# Nanobody variants against a Maribellus DUF488 family protein

Target, a DUF488 family protein from Maribellus: MIAIRRAYEQKSPDEVFSVFFDRLWPRGLKKQEAQWDLWMKEVAPSVELRKWFNHEIPRWEEFKLLYTRELKQKPQTLQELKKLELQHNQLTLVYAAKDRNHNHALVIKALLDCL

Starting nanobody (numbered sequentially along the chain): EVQLVESGGGLVQPGGSLRLSCAASGRTVSTSDVGWYRQAPGKGRELVAGIVTIADFIGYADSVKGRFTISRDNAKNTLYLQMNSLRPEDTAVYYCAFYNDNVSPLNLESWQYWGQGTLVTVSS

The predicted pose of the binder on its target:
Amino acid sequence: MIAIRRAYEQKSPDEVFSVFFDRLWPRGLKKQEAQWDLWMKEVAPSVELRKWFNHEIPRWEEFKLLYTRELKQKPQTLQELKKLELQHNQLTLVYAAKDRNHNHALVIKALLDCL
Amino acid sequence: EVQLVESGGGLVQPGGSLRLSCAASGRTVSTSDVGWYRQAPGKGRELVAGIVTIADFIGYADSVKGRFTISRDNAKNTLYLQMNSLRPEDTAVYYCAFYNDNVSPLNLESWQYWGQGTLVTVSS
């Protein structure tokens, strides 16, 4: 089972293992406030893709395709994430973006749910 | 060498339908990341639909969701775009494209293989 939450939200009681995967530390969050078990920067969209997308909603559908292509080229990383889900029966993907409907965590969840 | 040949464009009334085809040679459609893009007069090239081969993830531009369907015929090595409920704003030259795994996805020239395009005109 794969769940998603923002880095700024409180941990759900159902959360077992969580991975933060933005490239940069969440703005305004202190280290002692961080509530995730692992930080996997290498899963984040490339710097170029993130800058191109720039949270522009009209670019969302193309962003999903392009980011899925970036993830396809990291099969060991995808396998590690599936392994963590299987080991814990649950995996929470943690992201910093404000837009809950147009963020990279949704792409990763959709891809992992199909593997 | 990879060649892509689009066909199926034409003049159609609003509300009509067309099916575009992209016959490929030199590369296998079923194992390639592929897409349809369009370019309207005076505008930049924009995504219409694409398939990424990991889990066959399919994406559509918001403007065509529910009206267009991307598909493949692996036996004919052909990519299709079924376009229904066509509107005047769908008027454009439509291109099929194959992604190159070895280059940045943000450089449009790094789509290694583009067809010549097929014109779709939606007008009464």

All structures and binding effects described here were predicted computationally, not measured in the laboratory.

## Gly50Ser

The predicted affinity of the Gly50Ser variant fell far behind that of the starting design. Gly50, in CDR2, had only grazed target Leu65, and the serine variant could not be placed confidently on the target. This suggested that there was little room for a side chain here.

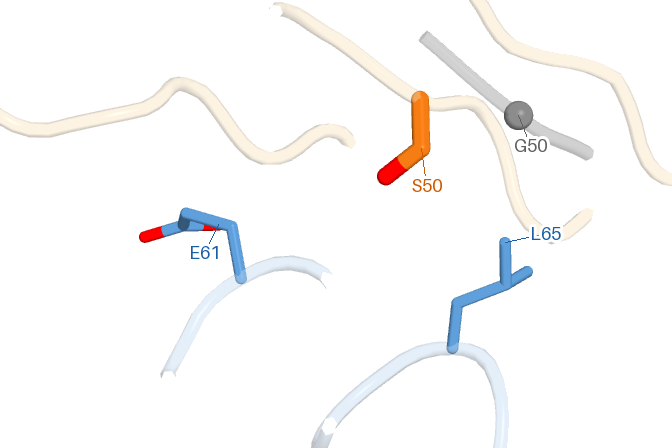
Gly50Ser near target Glu61 and Leu65, with the old residue gray, the new one orange and target residues blue. Here and below, any dashes link polar atoms that lie close in one sampled model; the description keeps to bonds found in a majority of the models.

## Phe57Tyr + Tyr99Asn + Asp101Glu

These replacements were predicted to be very harmful to binding. Phe57 (CDR2) had packed against target Leu65 and Thr68. In CDR3, Tyr99 had rested on target Leu66 and Arg69, and Asp101 had formed a salt bridge with Arg69. No reliable pose emerged, but losing the Tyr99 ring may have contributed.

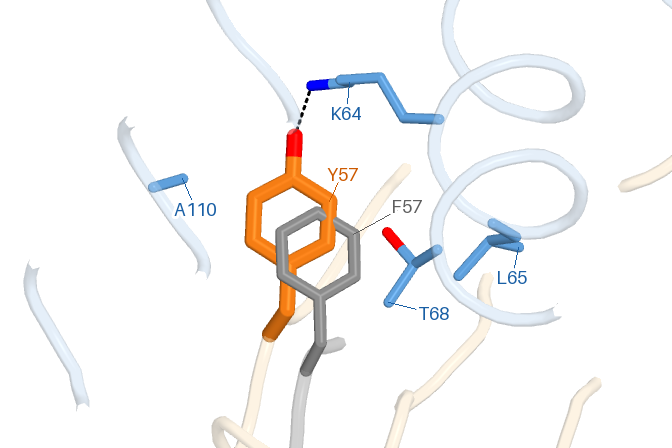
Phe57Tyr near target Lys64, Leu65, Thr68 and Ala110.

## Ile54Thr + Gly59Pro + Leu106Asn

This combination greatly destabilized the modelled complex, leaving its arrangement uncertain. In CDR2, Ile54 had lain against target Lys72 and Leu111, and Gly59 had brushed Leu65. Leu106 (CDR3) had contacted target Glu48. Either the polar replacements or the backbone restriction imposed by proline could have been responsible.

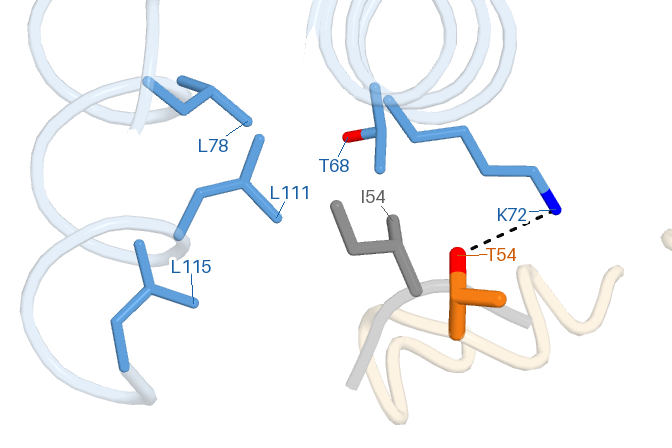
Ile54Thr near target Thr68, Lys72, Leu111 and Leu115.

## Gly50Ala + Tyr99Lys + Leu106Thr

With these replacements, predicted binding dropped sharply and no dependable pose was found. Alanine again added bulk beside target Leu65, threonine shortened the side chain that had met target Glu48, and lysine put a positive charge where Tyr99 had packed on target Arg69. Crowding and repulsion were both plausible causes.

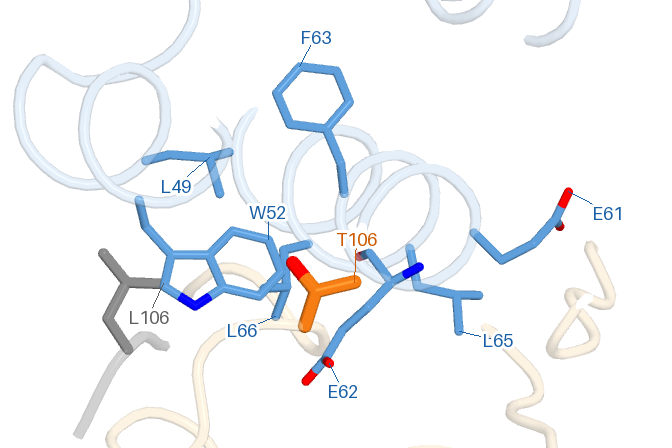
Leu106Thr superposed on the earlier design's pose, near target Leu49, Trp52, Glu62 and Leu66.

## Val52Phe + Ile54Asp + Phe57Tyr

This variant's computed affinity came out far behind that of the current lead, with no trustworthy pose. Val52 (CDR2) had nestled against target Leu65, Thr68 and Arg69, next to Phe57. A ring may not have fitted there, and aspartate at 54 probably suited target Leu111 poorly.

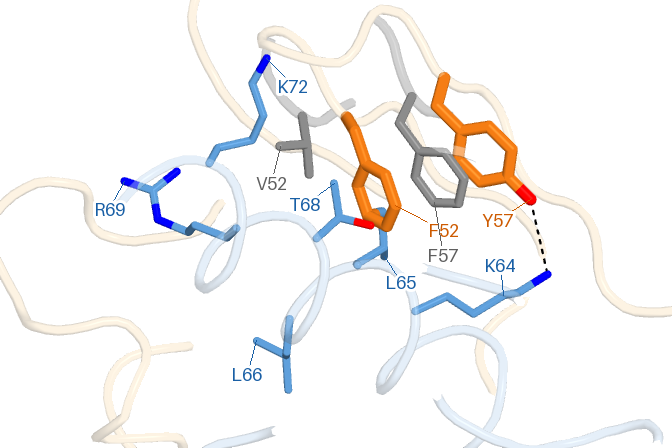
Val52Phe + Phe57Tyr near target Leu65, Thr68, Arg69 and Lys72.

## Asp33Asn + Ile54Ala + Asp101Lys

In the model, this set was severely detrimental to binding and yielded no settled pose. Asp33 (CDR1) had formed salt bridges with target Arg69 and Lys72. Neutralizing it while reversing the charge at 101 probably undermined recognition of this basic patch, and alanine also removed most of the Ile54 side chain.

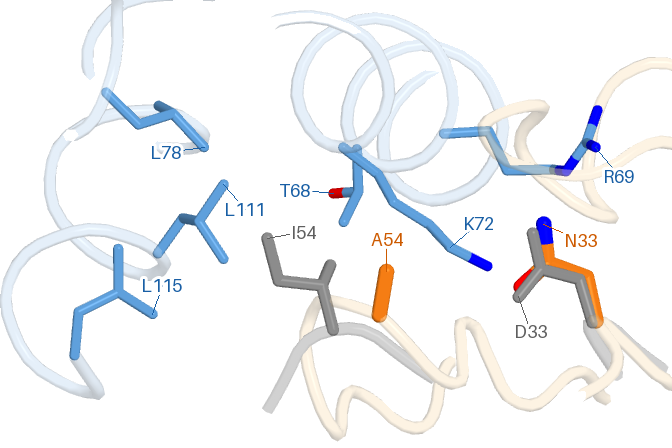
Asp33Asn + Ile54Ala superposed on the earlier design's pose, near target Arg69, Lys72 and Leu111.

## Gly59Asp + Tyr99Ile + Leu106Phe

These replacements strongly destabilized the predicted complex. They put a charge beside target Leu65, removed the ring lying on target Leu66 and Arg69, and enlarged the residue facing target Glu48. No credible pose showed which mattered most.

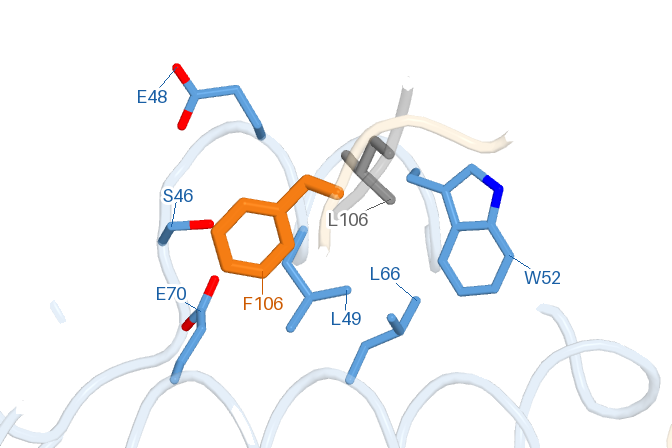
Leu106Phe near target Glu48, Leu49, Trp52 and Leu66.

## Pro105Asn

Predicted binding rose with Pro105Asn, and this variant became the current lead. Neither residue at this CDR3 position touched the target consistently, so direct contacts did not explain the gain. Removing proline may have let the loop settle differently: binder Leu106 now also reached target Leu49 and Trp52, while Asp101 only skimmed Arg69.

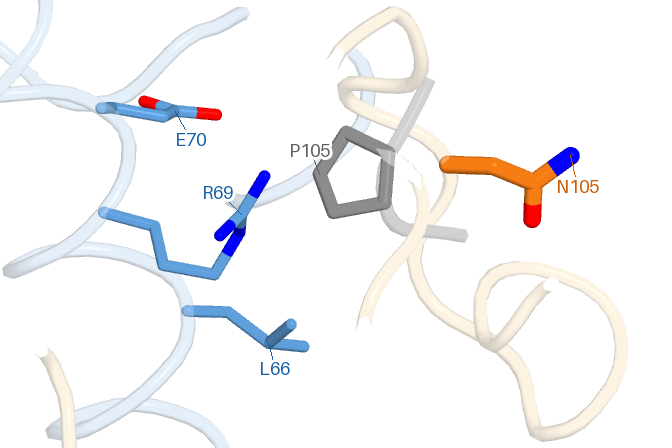
Pro105Asn near target Leu66, Arg69 and Glu70.

## Asp33Glu + Ala55Trp + Asp101Tyr

The expected affinity of this variant trailed the current lead by a wide margin, and its pose was unresolved. Glutamate kept the charge facing target Arg69 and Lys72 but lengthened its reach, while tyrosine removed the acid at 101. Ala55 (CDR2) had lightly touched target Leu111, Cys114 and Leu115, where tryptophan may have been too large.

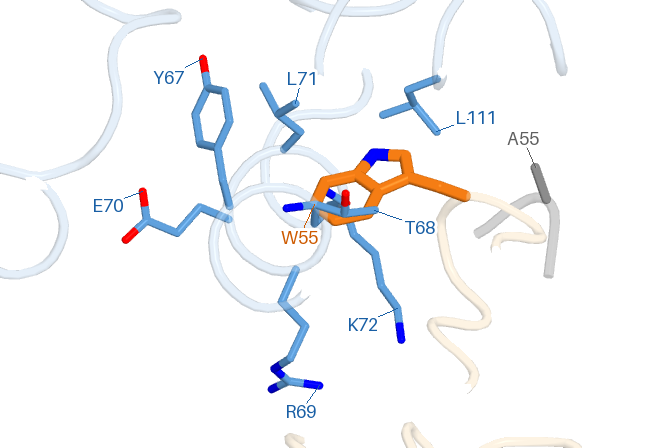
Ala55Trp superposed on the earlier design's pose, near target Thr68, Lys72 and Leu111.

## Asp101Phe

Asp101Phe alone was predicted to harm binding greatly, and no convincing pose remained. Although Asp101 had made only marginal contact with target Arg69, its charge may still have complemented that region or helped shape CDR3. This fitted the poor results of sets containing Lys or Tyr here, and the set containing Glu hinted that charge alone might not suffice.

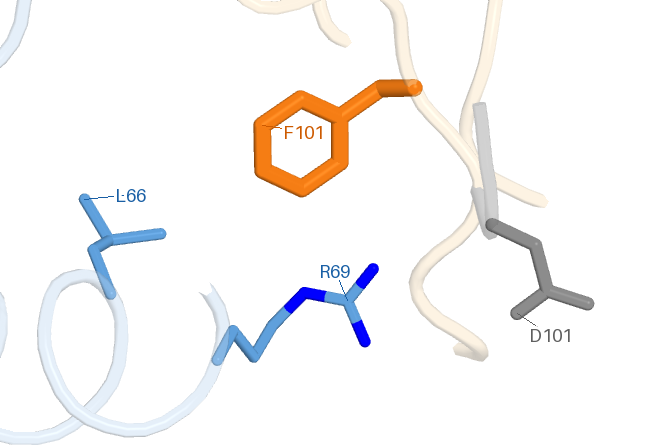
Asp101Phe superposed on the earlier design's pose, near target Leu66 and Arg69.

## Val52Tyr + Ala55Val + Phe57Leu

These CDR2 replacements markedly destabilized the computed complex, whose geometry became uncertain. Like the earlier phenylalanine, tyrosine at 52 may have crowded target Leu65, Thr68 and Arg69. Its effect could not be separated from enlarging Ala55 or removing the Phe57 ring.

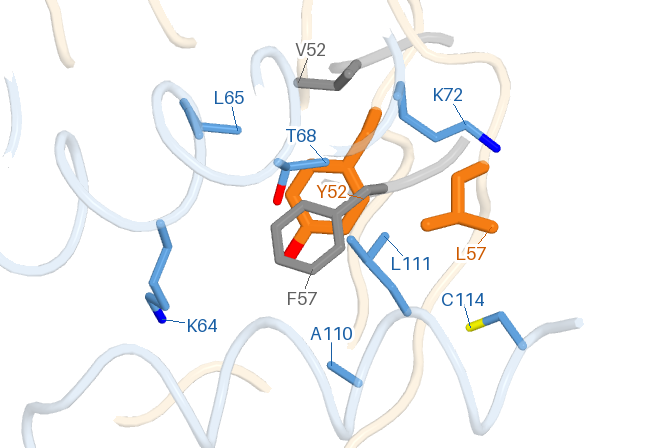
Val52Tyr + Phe57Leu near target Leu65, Thr68, Lys72 and Leu111.

## Phe57Gln + Leu106Val + Trp111Leu

Modelled binding went up with these replacements, and all were carried forward. Gln57 kept the contact with target Thr68 and exchanged Leu65 for target Leu111, so an aromatic ring was apparently dispensable. Val106 retained target Glu48 but lost Leu49 and Trp52. Binder position 111 (CDR3) made no lasting contact before or after. The gain could not be assigned to any one replacement.

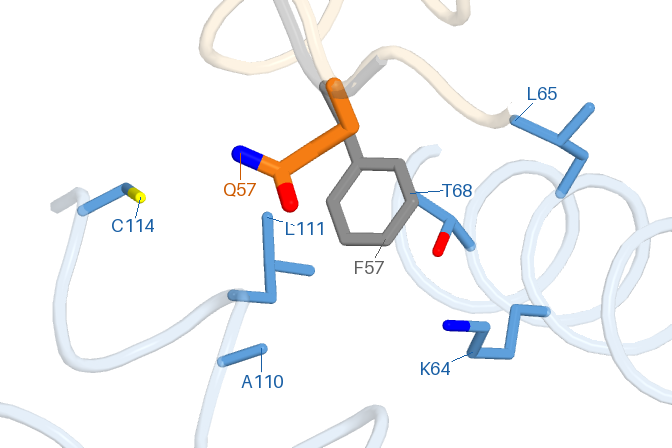
Phe57Gln near target Leu65, Thr68, Leu111 and Cys114.

## Asn100Asp + Val103Ala + Ser110Glu

The predicted affinity of this CDR3 variant came out behind that of the current lead, which was retained. Asp100 preserved the backbone hydrogen bond from Asn100 to target Arg69. Ala103 grazed Arg69, where valine had made no persistent contact, and position 110 stayed clear of the target. These contacts did not account for the decline.

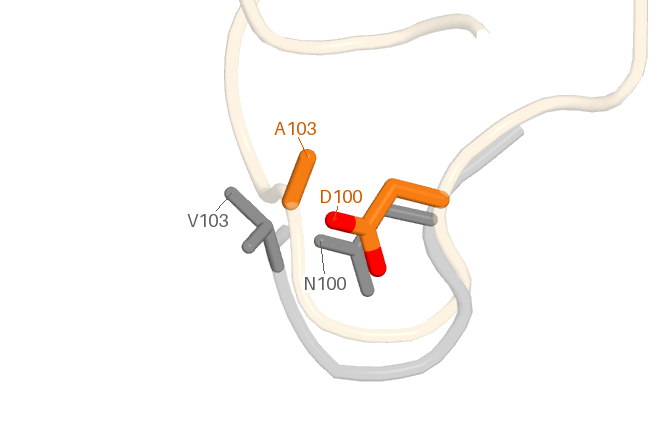
Close-up of Asn100Asp + Val103Ala, with no target residue close enough to be drawn.

## Thr53Asn

Thr53Asn was essentially inconsequential for predicted binding and was not adopted. In CDR2, the hydrogen bond from Thr53 to target Lys72 gave way to a faint contact. Binder Leu108 lost target Trp52, but Val106 gained Trp52 and Leu66, and framework Lys65 met target Glu61, possibly offsetting the losses.

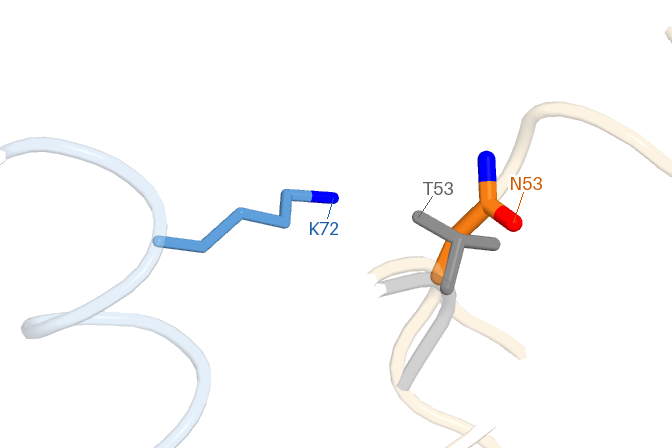
Thr53Asn near target Lys72.

## Leu108Ile + Ser110Asp + Gln112Ala

These CDR3 replacements stabilized the predicted complex and gave a new lead, although none of the new residues contacted the target steadily. Leu108 had packed on target Trp52 and Leu66, and Gln112 had brushed Glu62. Elsewhere, binder Ile54 gained target Leu115, Lys65 gained Glu61 and Val103 gained Arg69, while Tyr99 lost Leu66. The benefit was therefore probably indirect.

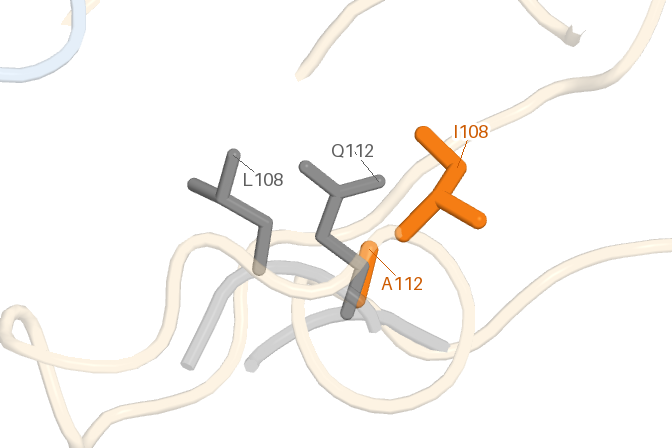
Leu108Ile + Gln112Ala, with the old binder superposed on the new pose and no target residue close enough to be drawn.

## Ile58Val + Asp101Ile + Ser104Ala

Computed binding fell steeply with this set, and no firm pose was obtained. Ile58 (CDR2), Asp101 and Ser104 (CDR3) had only lightly touched target Leu65, Arg69 and Glu48, respectively. Given the Asp101Phe result, losing the aspartate was a likely contributor.

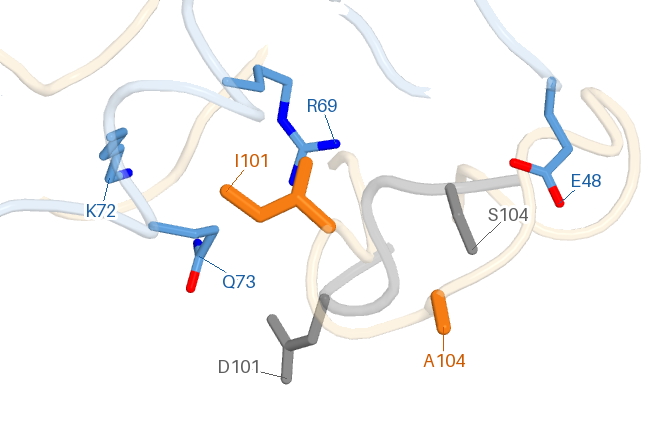
Asp101Ile + Ser104Ala superposed on the earlier design's pose, near target Glu48, Arg69, Lys72 and Gln73.

## Gly50Met + Thr53Trp + Gln57Val

This variant's expected affinity lay far below that of the current lead, with no secure pose. Methionine added bulk beside target Leu65, where even serine had been poorly tolerated. Tryptophan removed the hydroxyl at the position bonded to target Lys72, and valine shortened the side chain reaching target Thr68 and Leu111.

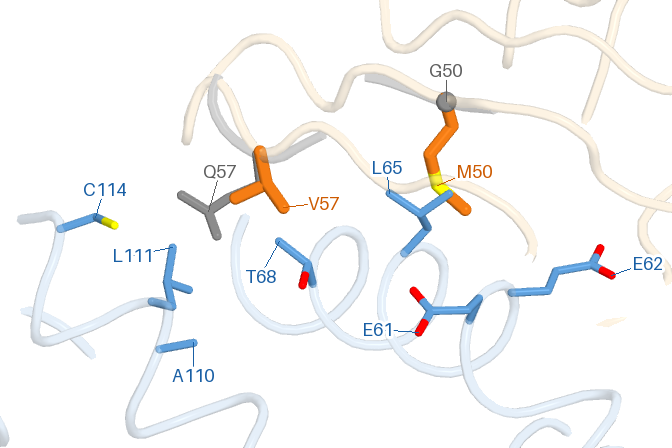
Gly50Met + Gln57Val superposed on the earlier design's pose, near target Glu61, Leu65, Thr68 and Leu111.

## Final design and target preferences

The best design carried Phe57Gln + Pro105Asn + Leu106Val + Leu108Ile + Ser110Asp + Trp111Leu + Gln112Ala. It had a confidently modelled interface and was predicted to bind far better than the starting nanobody.

Final sequence: EVQLVESGGGLVQPGGSLRLSCAASGRTVSTSDVGWYRQAPGKGRELVAGIVTIADQIGYADSVKGRFTISRDNAKNTLYLQMNSLRPEDTAVYYCAFYNDNVSNVNIEDLAYWGQGTLVTVSS

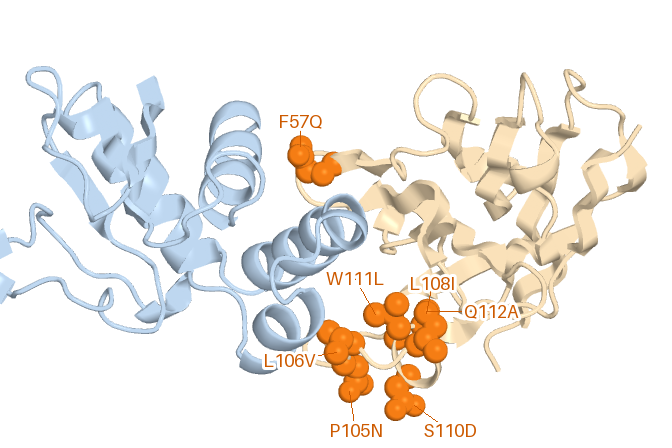
The final complex, with the target pale blue, the binder pale orange and side chains differing from the start shown as orange spheres.

The predictions favored a binder centered on target Arg69 and Lys72. Acidic Asp33 paired with both, while Tyr99, Val103 and the Asn100 backbone surrounded Arg69. A small polar residue, Thr or Asn, suited position 53 beside Lys72.

Aliphatic side chains covered the neighboring surface: binder Val52 on target Leu65 and Thr68, Ile54 on Leu111 and Leu115, and Val106 on Leu49 and Trp52. Polar Gln57 also fitted against target Thr68 and Leu111. From the framework, Leu47 packed on target Glu62 and Leu65, Tyr37 hydrogen-bonded to Glu62, and Lys65 formed a salt bridge with Glu61.

Single replacements argued most directly for keeping Gly50 and Asp101 and for preferring asparagine to proline at 105. With less certainty, combined replacements argued against aromatic rings at 52, smaller or polar residues at 54, larger residues at 55, and replacing Asp33, Gly59 or Tyr99.